The target was a bacterial cupin, or possibly one domain of it, with this sequence: MLQQYAAAKKTTNAVNTLHVTHEAKRPSFQGGSKTFTGKAKIDMLFLPNAHRHASAANVTFQPGARTAWHSHPAGQTLVVTSGTGWVQRWGKAKKVIKVGDVVWIPPNTKHWHGATQKTSMTHTAIQEQRKGKVVTWMELVSDLQYTGVKKKK

The starting design was a 94-residue minibinder: MIILEIPTDTTGIQVEVEVIPLQPVSPDLLRGIWIEIDFLEDRVVVSIFIPYEEPRDYIVRVTIRYLRTGRVRIIDIRIRADRDSITVIGVRVR

Structure prediction before any mutation:
């Protein structure tokens, strides 16, 4: 149990040293079922440091996969690098996003994003920490919310 | 994620950070733990990301070696990782 360590070693002023962090040195994991529906692979890019407040990851969604509803205290930027996806602000129409699109989600805006039903999608997600918080996760996006089909009352 | 700041003169120091689970975690979670260490003149800045599976507590062990004198300082920081945030729930200096 205690033999599962992660350890790092730094020298003075390491932030000012140009370095390359190769892909094999960055964590990769699956998004958990409490915050994602379907299969989403998260490939970390960078964390905040003494000077940078932003963090970033590449997220690859399989068809049908998406985040839970959530918000970011400092907003979030998405850059679509592969496939076609959807993004939706609570209470507004779903928008299609595709390769080359850049999405800005304002601070404290309840939203979700993910792939379409037929295609995978990869985007970079960039967000900033504000007062020790990066995200507020909310409920999962139901299948009805995801497709946009509302039951007739 | 969490950012920890430890006040100290950073001239000639070596820092090691360990994130120690207090209960079993999945191999996927372990692969996703990420630690970055930065230095300012007057503090060490440690950034830690832990993937969320369920609420869990960890010990973050920060070992500071002062290379000029050979002194060693060990700080154990208990953290609670929840869905939205990671909070400090205890600190012990050895």
């Amino acid at each position: 149990m205690l033999q599962q360590y992660a350890a790092a070693k730094k020298t003075t002023n390491a932030v000012n040293t140009l370095h390359v962090t190769h892909e094999a040195k960055r964590p990769s994991f699956q998004g958990g079922s409490k915050t994602f529906t379907g299969k989403a692979k998260i490939d970390m890019l960078f964390l905040p440091n003494a000077h940078r407040h932003a963090s970033a990851a590449n997220v690859t969604f399989q068809p049908g996969a998406r985040t839970a509803w959530h918000s970011h205290p400092a907003g979030q930027t998405l850059v679509v690098t592969s496939g076609t996806g959807w993004v939706q602000r609570w209470g507004k129409a779903k928008k299609v996003i595709k390769v080359g699109d850049v999405v800005w989600i304002p601070p404290n805006t309840k939203h979700w994003h993910g792939a379409t039903q037929k295609t995978s999608m990869t985007h970079t997600a960039i967000q900033e920490q504000r007062k020790g918080k990066v995200v507020t996760w909310m409920e999962l996006v139901s299948d009805l919310q995801y497709t946009g089909v509302k039951k007739k009352k | 994620m969490i950012i920890l700041e430890i006040p100290t003169d950073t001239t000639g120091i070596q820092v090691e950070v360990e994130v120690i689970p207090l209960q079993p975690v999945s191999p996927d979670l372990l692969r996703g733990i990420w630690i970055e260490i930065d230095f300012l003149e007057d503090r060490v800045v440690v950034s830690i990301f832990i993937p969320y599976e369920e609420p869990r507590d960890y010990i973050v062990r920060v070992t500071i070696r002062y290379l000029r004198t050979g002194r060693v300082r060990i700080i154990d920081i208990r953290i609670r990782a929840d869905r939205d945030s990671i909070t400090v729930i205890g600190v012990r200096v050895r």

At the centre of the site, binder Trp34 and Phe49, on the third and fourth strands, covered a largely hydrophobic target patch that included Pro27, Phe29, Met44, Phe46 and Leu47. The third strand also reached the target's N-terminal strand around Lys10 and its Pro48 to Ala50 loop, while binder loops met target Lys34, Thr35 and Trp137. None of these binders was made or assayed, so all structures and effects on binding were predictions. Each trial mutated the incumbent, the best design up to that point.

Trial 1, E18K+F49W, ranked far worse than the starting design. On the binder's second strand, Lys18 reached target Tyr5, where glutamate had lacked a regular partner. Trp49 kept the phenylalanine's contacts with target Phe29, Met44 and Leu47, but nearby binder Pro51 left Phe29, and the salt bridge from binder Glu36 to target Lys10 disappeared. The larger ring may have crowded the patch, although the charge reversal could also have been responsible.

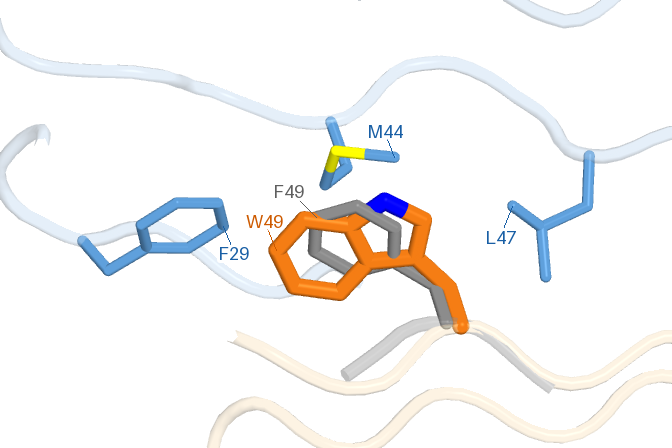
F49W beside target Phe29, Met44 and Leu47, with the old side chain in gray, the new one in orange and target residues in blue. The close-ups each come from a single predicted structure, whose polar contacts are dashed; the description keeps to bonds found in a majority of the models.

In trial 2, I13Q+L30Y was expected to give a weaker binder. Neither original side chain had engaged the target consistently. Gln13, on the second strand, only grazed target Thr12, while Tyr30, in the first helix, rested on target Ala6. These modest additions apparently did not repay losses elsewhere, including the salt bridge to target Lys10 and binder Asp84's hydrogen bond to the backbone of target Trp137.

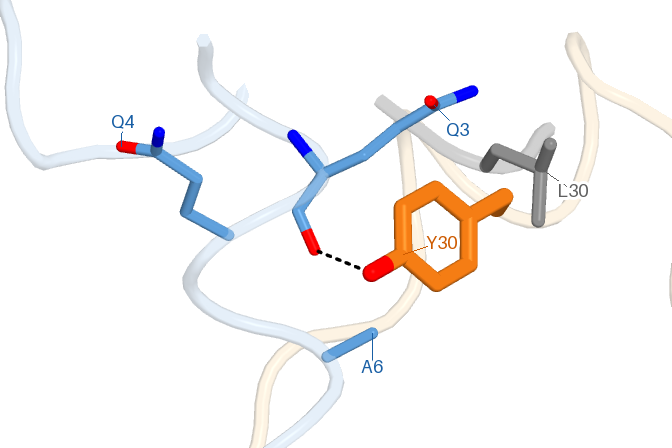
L30Y near target Gln3, Gln4 and Ala6.

Trial 3 combined Q14R+R83E and ranked worse. Arg14 gave the second strand a new contact with target Thr11. In a binder loop, however, Arg83 had lain against target Thr35 and Trp137 and hydrogen-bonded to the Trp137 backbone, whereas Glu83 hardly reached that tryptophan. Glutamate is shorter and cannot donate such a bond, making the loop mutation a plausible source of the cost.

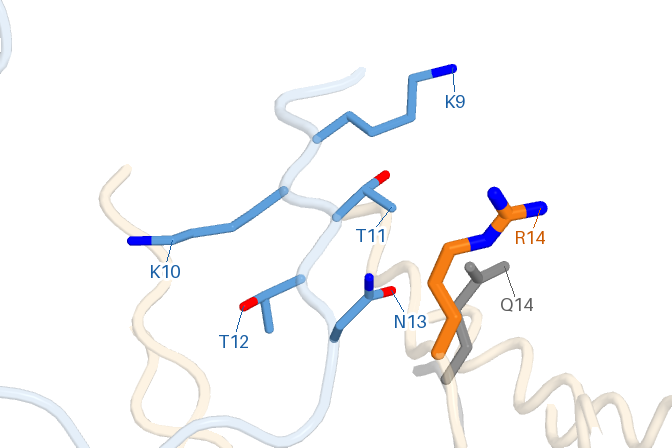
Q14R alongside the target strand from Lys9 to Asn13.

With I3F+I37L, trial 4 ranked about level with the incumbent, which was retained. On the first strand, Phe3 kept isoleucine's contacts with target Pro48 and Gln129 and added Asn49. On the third, Leu37 touched target Thr12 where isoleucine had touched Lys10. Either both hydrophobic replacements were tolerated or their effects cancelled.

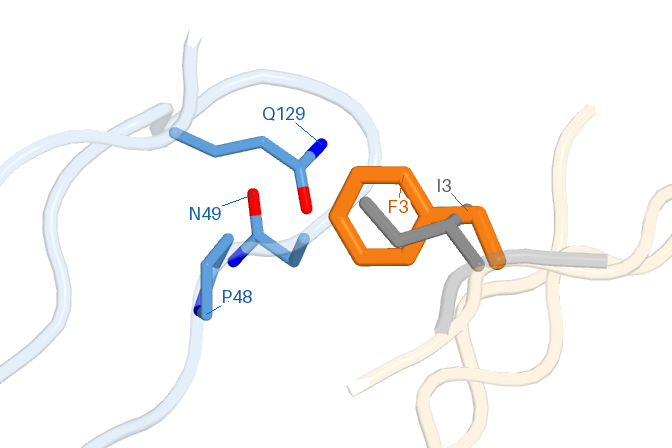
I3F with target Pro48, Asn49 and Gln129.

The design in trial 5, L30I+R83E, was expected to be a much weaker binder. Ile30 picked up target Ala6, while Glu83 stayed against target Trp137 but lacked arginine's backbone hydrogen bond and its contact with target Thr35. R83E had now appeared in two losing pairs, suggesting that a carboxylate suited this surface poorly, though the contacts did not explain why this loss was larger.

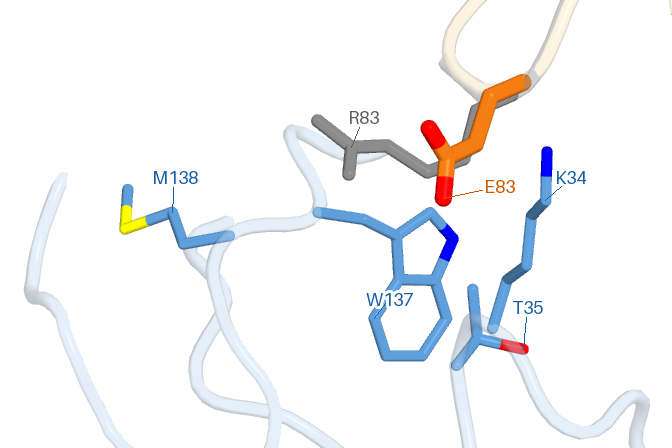
R83E among target Lys34, Thr35, Trp137 and Met138.

Trial 6, F39Y+Y52L, ranked far worse. Adding a hydroxyl to the ring at binder position 39, on the third strand, moved its contact from target Thr12 to Asn13. In the loop after the fourth strand, Tyr52 had leaned on target Lys34, and leucine found no lasting partner. An aromatic face can lie along a lysine's hydrocarbon chain, so that loss may have mattered, but neither mutation was tested alone.

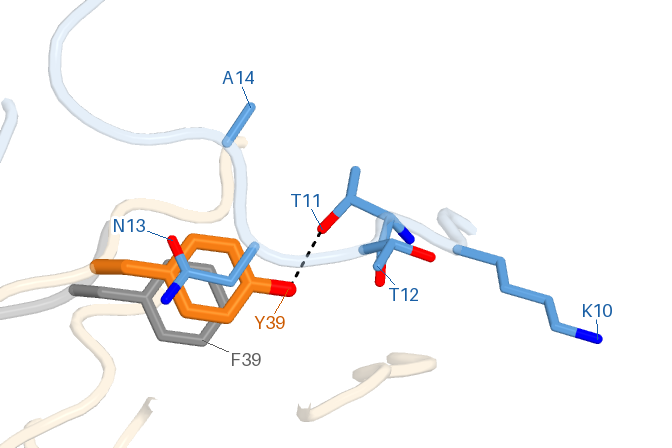
F39Y beside target residues Lys10 to Ala14.

S47A+F49P, in trial 7, ranked far worse as well. No reliable binding arrangement emerged, so new contacts could not be assigned. On the incumbent's fourth strand, Ser47 had hydrogen-bonded to the backbone of target Pro48, and Phe49 had covered the hydrophobic patch. Alanine removed the hydroxyl, while proline removed both the aromatic ring and a backbone NH, probably disturbing the strand itself.

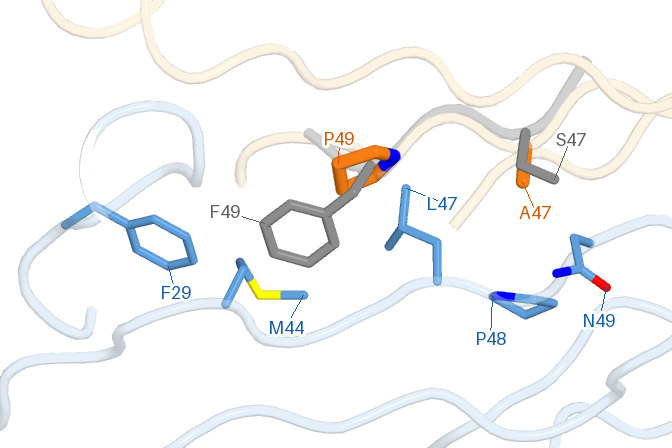
S47A+F49P with target Phe29, Met44, Leu47, Pro48 and Asn49.

Trial 8 introduced L30E+E36D, and the result was expected to be a stronger binder. Glu30 met target Ala7, which the helix's leucine had not held. On the third strand, the shorter Asp36 stayed against target Leu47 but gave up the salt bridge to Lys10, showing that a design could improve without it. Binder Val19 also gained a main-chain hydrogen bond with target Ala7, and binder Glu18 and Ile20 settled against target Ala6. Better pairing with the target's N-terminal strand was therefore a plausible explanation. Both mutations were carried forward in the new incumbent.

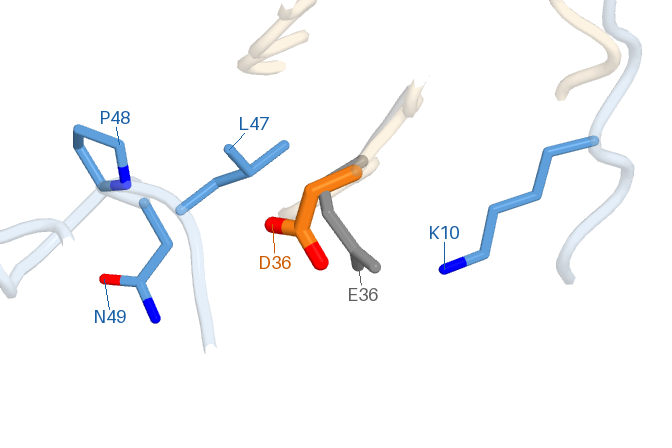
E36D with target Lys10, Leu47, Pro48 and Asn49.

In trial 9, W34Y+R83I ranked better than that incumbent. Tyr34 gave up tryptophan's contact with target Arg26 but still covered Pro27, Met44, Phe46 and Leu47, and it hydrogen-bonded to the backbone of target Leu45. Tyrosine offers both a ring for a nonpolar surface and a hydroxyl for exposed backbone. Ile83 kept target Thr35 and Trp137 without arginine's hydrogen bond, suggesting that nonpolar contact could suffice there. Elsewhere, the backbone of binder Ile35 gained a hydrogen bond to target Lys10. The credit could not be divided, and both mutations joined the incumbent.

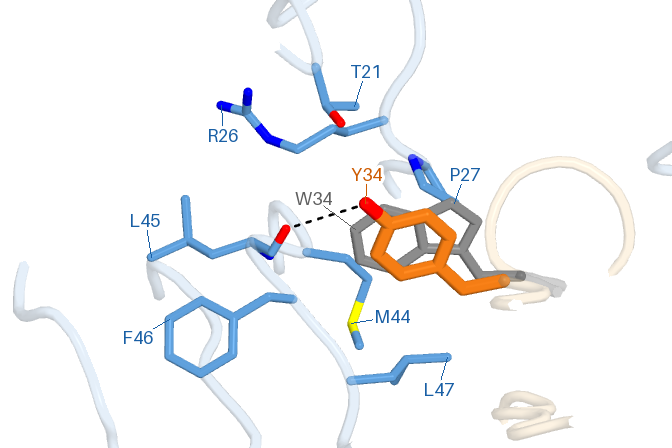
W34Y with target Arg26, Pro27 and Met44 to Leu47.

Trial 10, E30L+Y34W, restored two starting residues and ranked worse. In the current incumbent, Glu30 hydrogen-bonded to target Tyr5; leucine touched target Ala6 and Ala7 but could not supply that bond. Trp34 regained target Arg26 and lost the hydrogen bond to Leu45. The main-chain link between binder Val19 and target Ala7 also vanished, consistent with the idea that this strand pairing was useful.

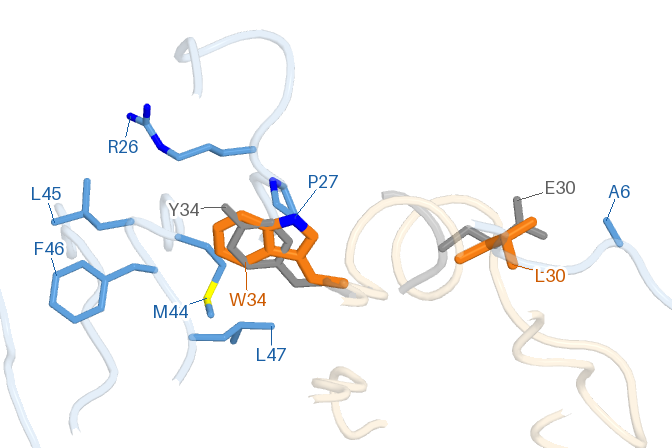
E30L+Y34W with target Ala6, Arg26, Pro27 and Met44 to Leu47.

For Y34W+E53R in trial 11, predicted binding was essentially unchanged, and the incumbent stayed. Trp34 again exchanged the hydrogen bond to target Leu45 for broader contact. In the binder loop, Glu53 had only brushed target Lys34, whereas Arg53 lay against target Gly32 and bonded to the backbone of Gln30. Arginine may have offset a cost of tryptophan, or both effects may have been small.

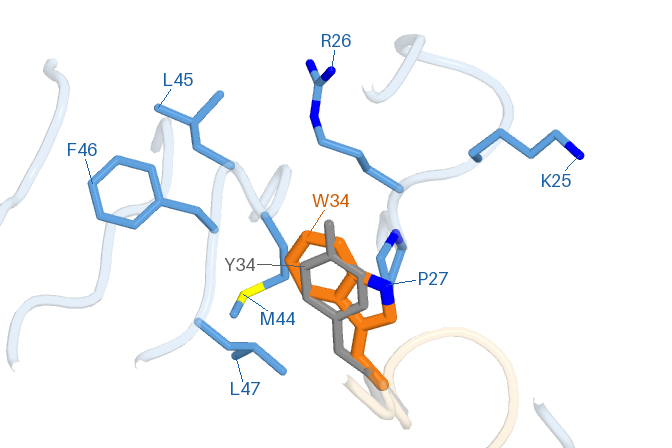
Y34W beside target Lys25 to Pro27 and Met44 to Leu47.

Trial 12, D38F+I48Y, ranked far worse. The variant could not be placed on the target with confidence. Binder Asp38, on the third strand, had fitted against target Asn49 and Ala50 and hydrogen-bonded to the Ala50 backbone, something a phenyl ring cannot do. Binder Ile48, on the fourth, had scarcely met target Leu47, so any harm from tyrosine there might have come through the binder's own fold.

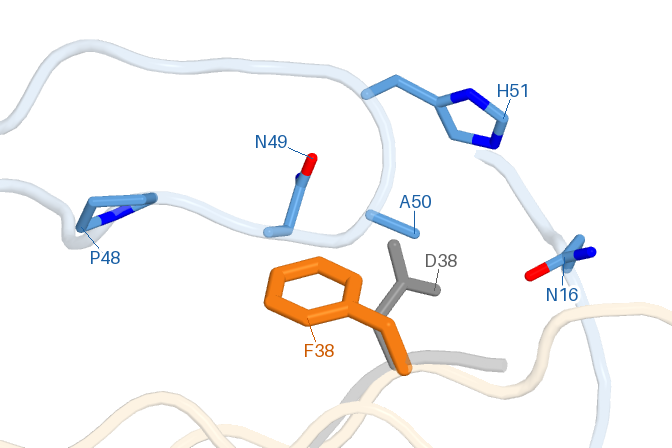
D38F laid onto the earlier design's pose, near target Asn16 and Pro48 to His51.

G32W+Y34I made trial 13 a much weaker binder in the prediction. Trp32 put a large ring against target Phe29, where the helix's glycine had only skimmed Pro27 to Phe29. Ile34 retained target Pro27, Met44 and Leu47 but lost Phe46 and the bond to Leu45, and binder Val19 again parted from target Ala7. Added bulk in the helix, poorer coverage of the patch, or both could have accounted for the drop.

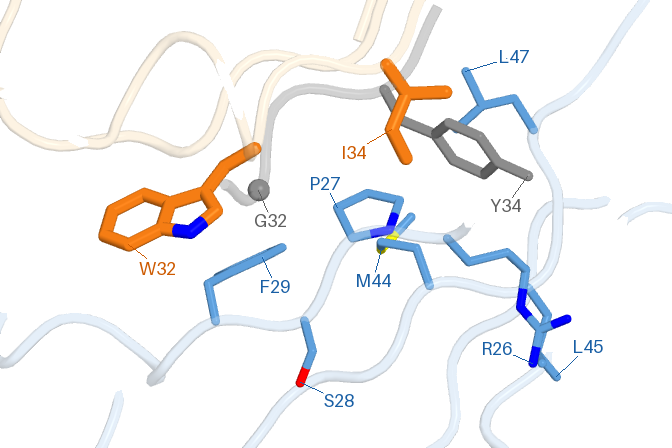
G32W+Y34I with target Arg26 to Phe29, Met44, Leu45 and Leu47.

In trial 14, V15T+P51I ranked far below the incumbent. Binder Val15 had paired through its backbone with target Thr12, and binder Pro51 had rested on target Phe29; the variant's placement was too uncertain to read. Threonine can make the same backbone bonds as valine, so the old contacts offered no simple explanation. Added polarity in the second strand or lost rigidity in the loop were both possible causes.

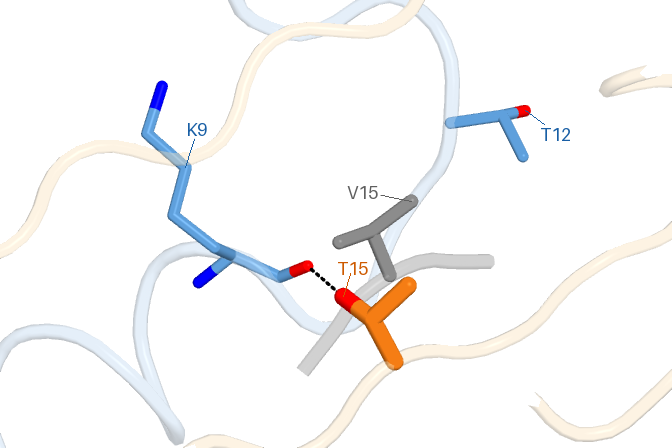
V15T near target Lys9 and Thr12.

Trial 15 carried F49Y+P51L and was expected to be a far weaker binder. Tyr49 still touched target Phe29, Met44 and Leu47, and Leu51 still touched Phe29. However, binder Asp28 lost its hold on target Phe29 and the Gln30 backbone, and binder Ile20 left target Tyr5. The larger side chains may have displaced the neighbouring helix while keeping their own partners. A salt bridge from binder Asp36 to target Lys10 appeared but did not rescue the design.

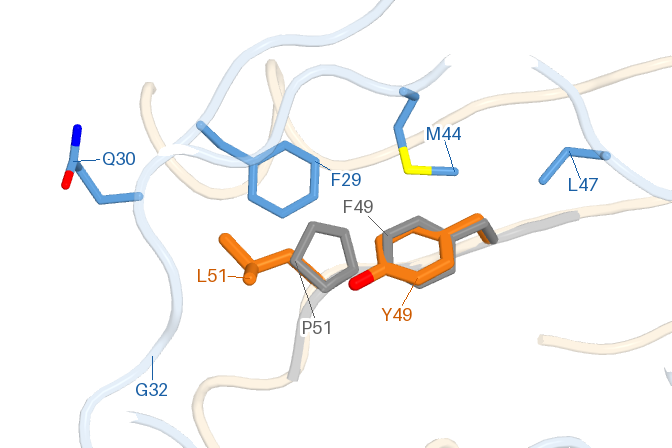
F49Y+P51L with target Phe29, Gln30, Gly32, Met44 and Leu47.

F49L+Y52L, in trial 16, ranked far worse. Leu49 reached target Phe29 and Met44 but no longer Leu47, and Leu52 again failed to replace tyrosine against target Lys34. Binder Ile83 also slipped off target Trp137. Leucine preserved hydrophobic character but lacked the reach and flat face of either ring, suggesting that shape mattered in this region.

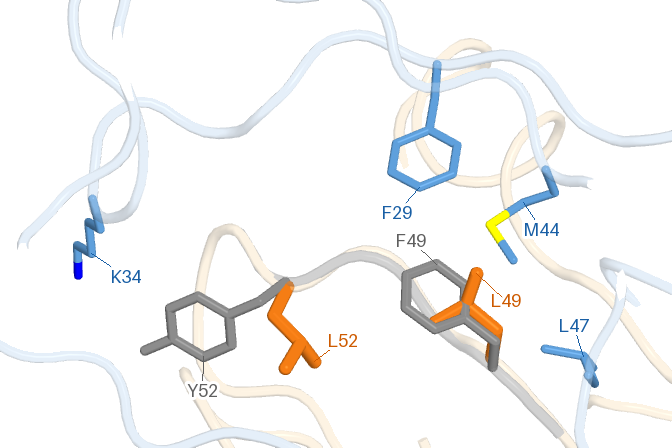
F49L+Y52L with target Phe29, Lys34, Met44 and Leu47.

Trial 17, I35D+S47W, was expected to yield a much weaker binder. No trustworthy arrangement of the complex was found. Binder Ile35, on the third strand, had lain along target Ala8 to Lys10, and aspartate introduced a charge and a poor strand former there. Binder Ser47 had sat against target Leu47 while bonding to the Pro48 backbone, in a space probably too tight for tryptophan. Either mutation could have been disruptive.

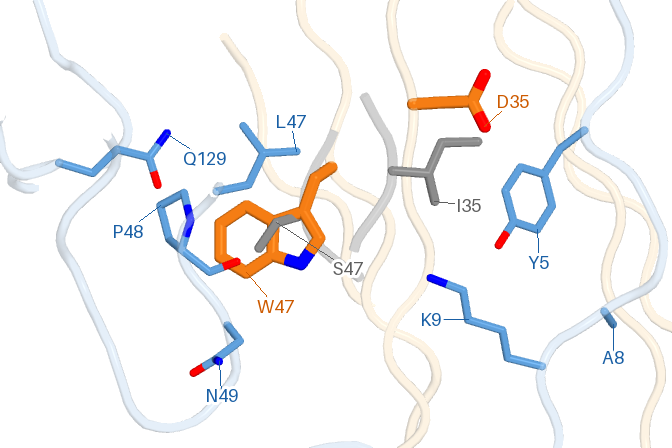
I35D+S47W with target Ala8, Lys9, Leu47, Pro48 and Gln129.

The best design overall was the incumbent from trial 9, carrying L30E+W34Y+E36D+R83I, and it ranked far better than the start. Its sequence was: MIILEIPTDTTGIQVEVEVIPLQPVSPDLERGIYIDIDFLEDRVVVSIFIPYEEPRDYIVRVTIRYLRTGRVRIIDIRIRADIDSITVIGVRVR

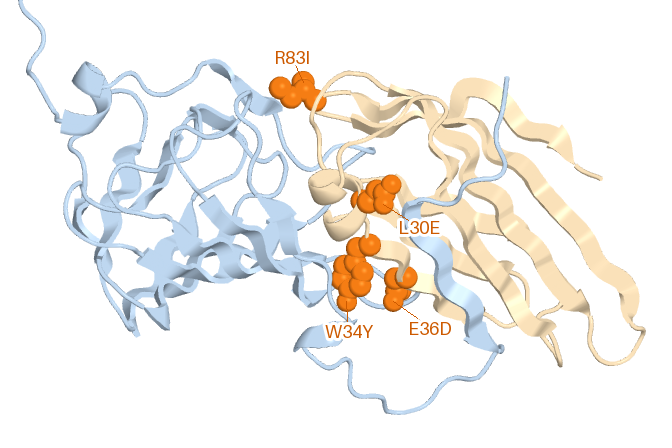
The whole final complex, with the target in pale blue, the binder in pale orange and side chains that differ from the start as orange spheres.

Taken together, the predictions favored a binder that paired with the target's N-terminal strand while covering its hydrophobic patch. In the confidently modelled final interface, binder Ile13, Val15, Val17 and Val19 made main-chain hydrogen bonds along target Ala7 to Ala14, with the nonpolar binder residues Ile35, Ile37 and Phe39 alongside. Binder Glu30 offered a hydrogen bond acceptor to target Tyr5, and was favored together with the short Asp36 against target Leu47. Over the patch, the preferred binder residues were aromatic: Phe49, and Tyr34 with its bond to target Leu45, although tryptophan at 34 remained competitive in one pairing. Around the edges, the favored design kept the small, polar Asp38 and Ser47 against the backbone of the target's Pro48 to Ala50 loop, Pro51 on target Phe29, Tyr52 on target Lys34, and the nonpolar Ile83 on target Thr35 and Trp137.

The predictions disfavored designs that replaced binder Phe49, Pro51 or Tyr52, put large rings at binder positions 32, 38 or 47, removed the ring at 34, or placed an acid at 35 or 83. Because the mutations came in pairs, each of these warnings remained an inference. Extra contacts alone were a poor guide, since many designs gained one and still ranked worse.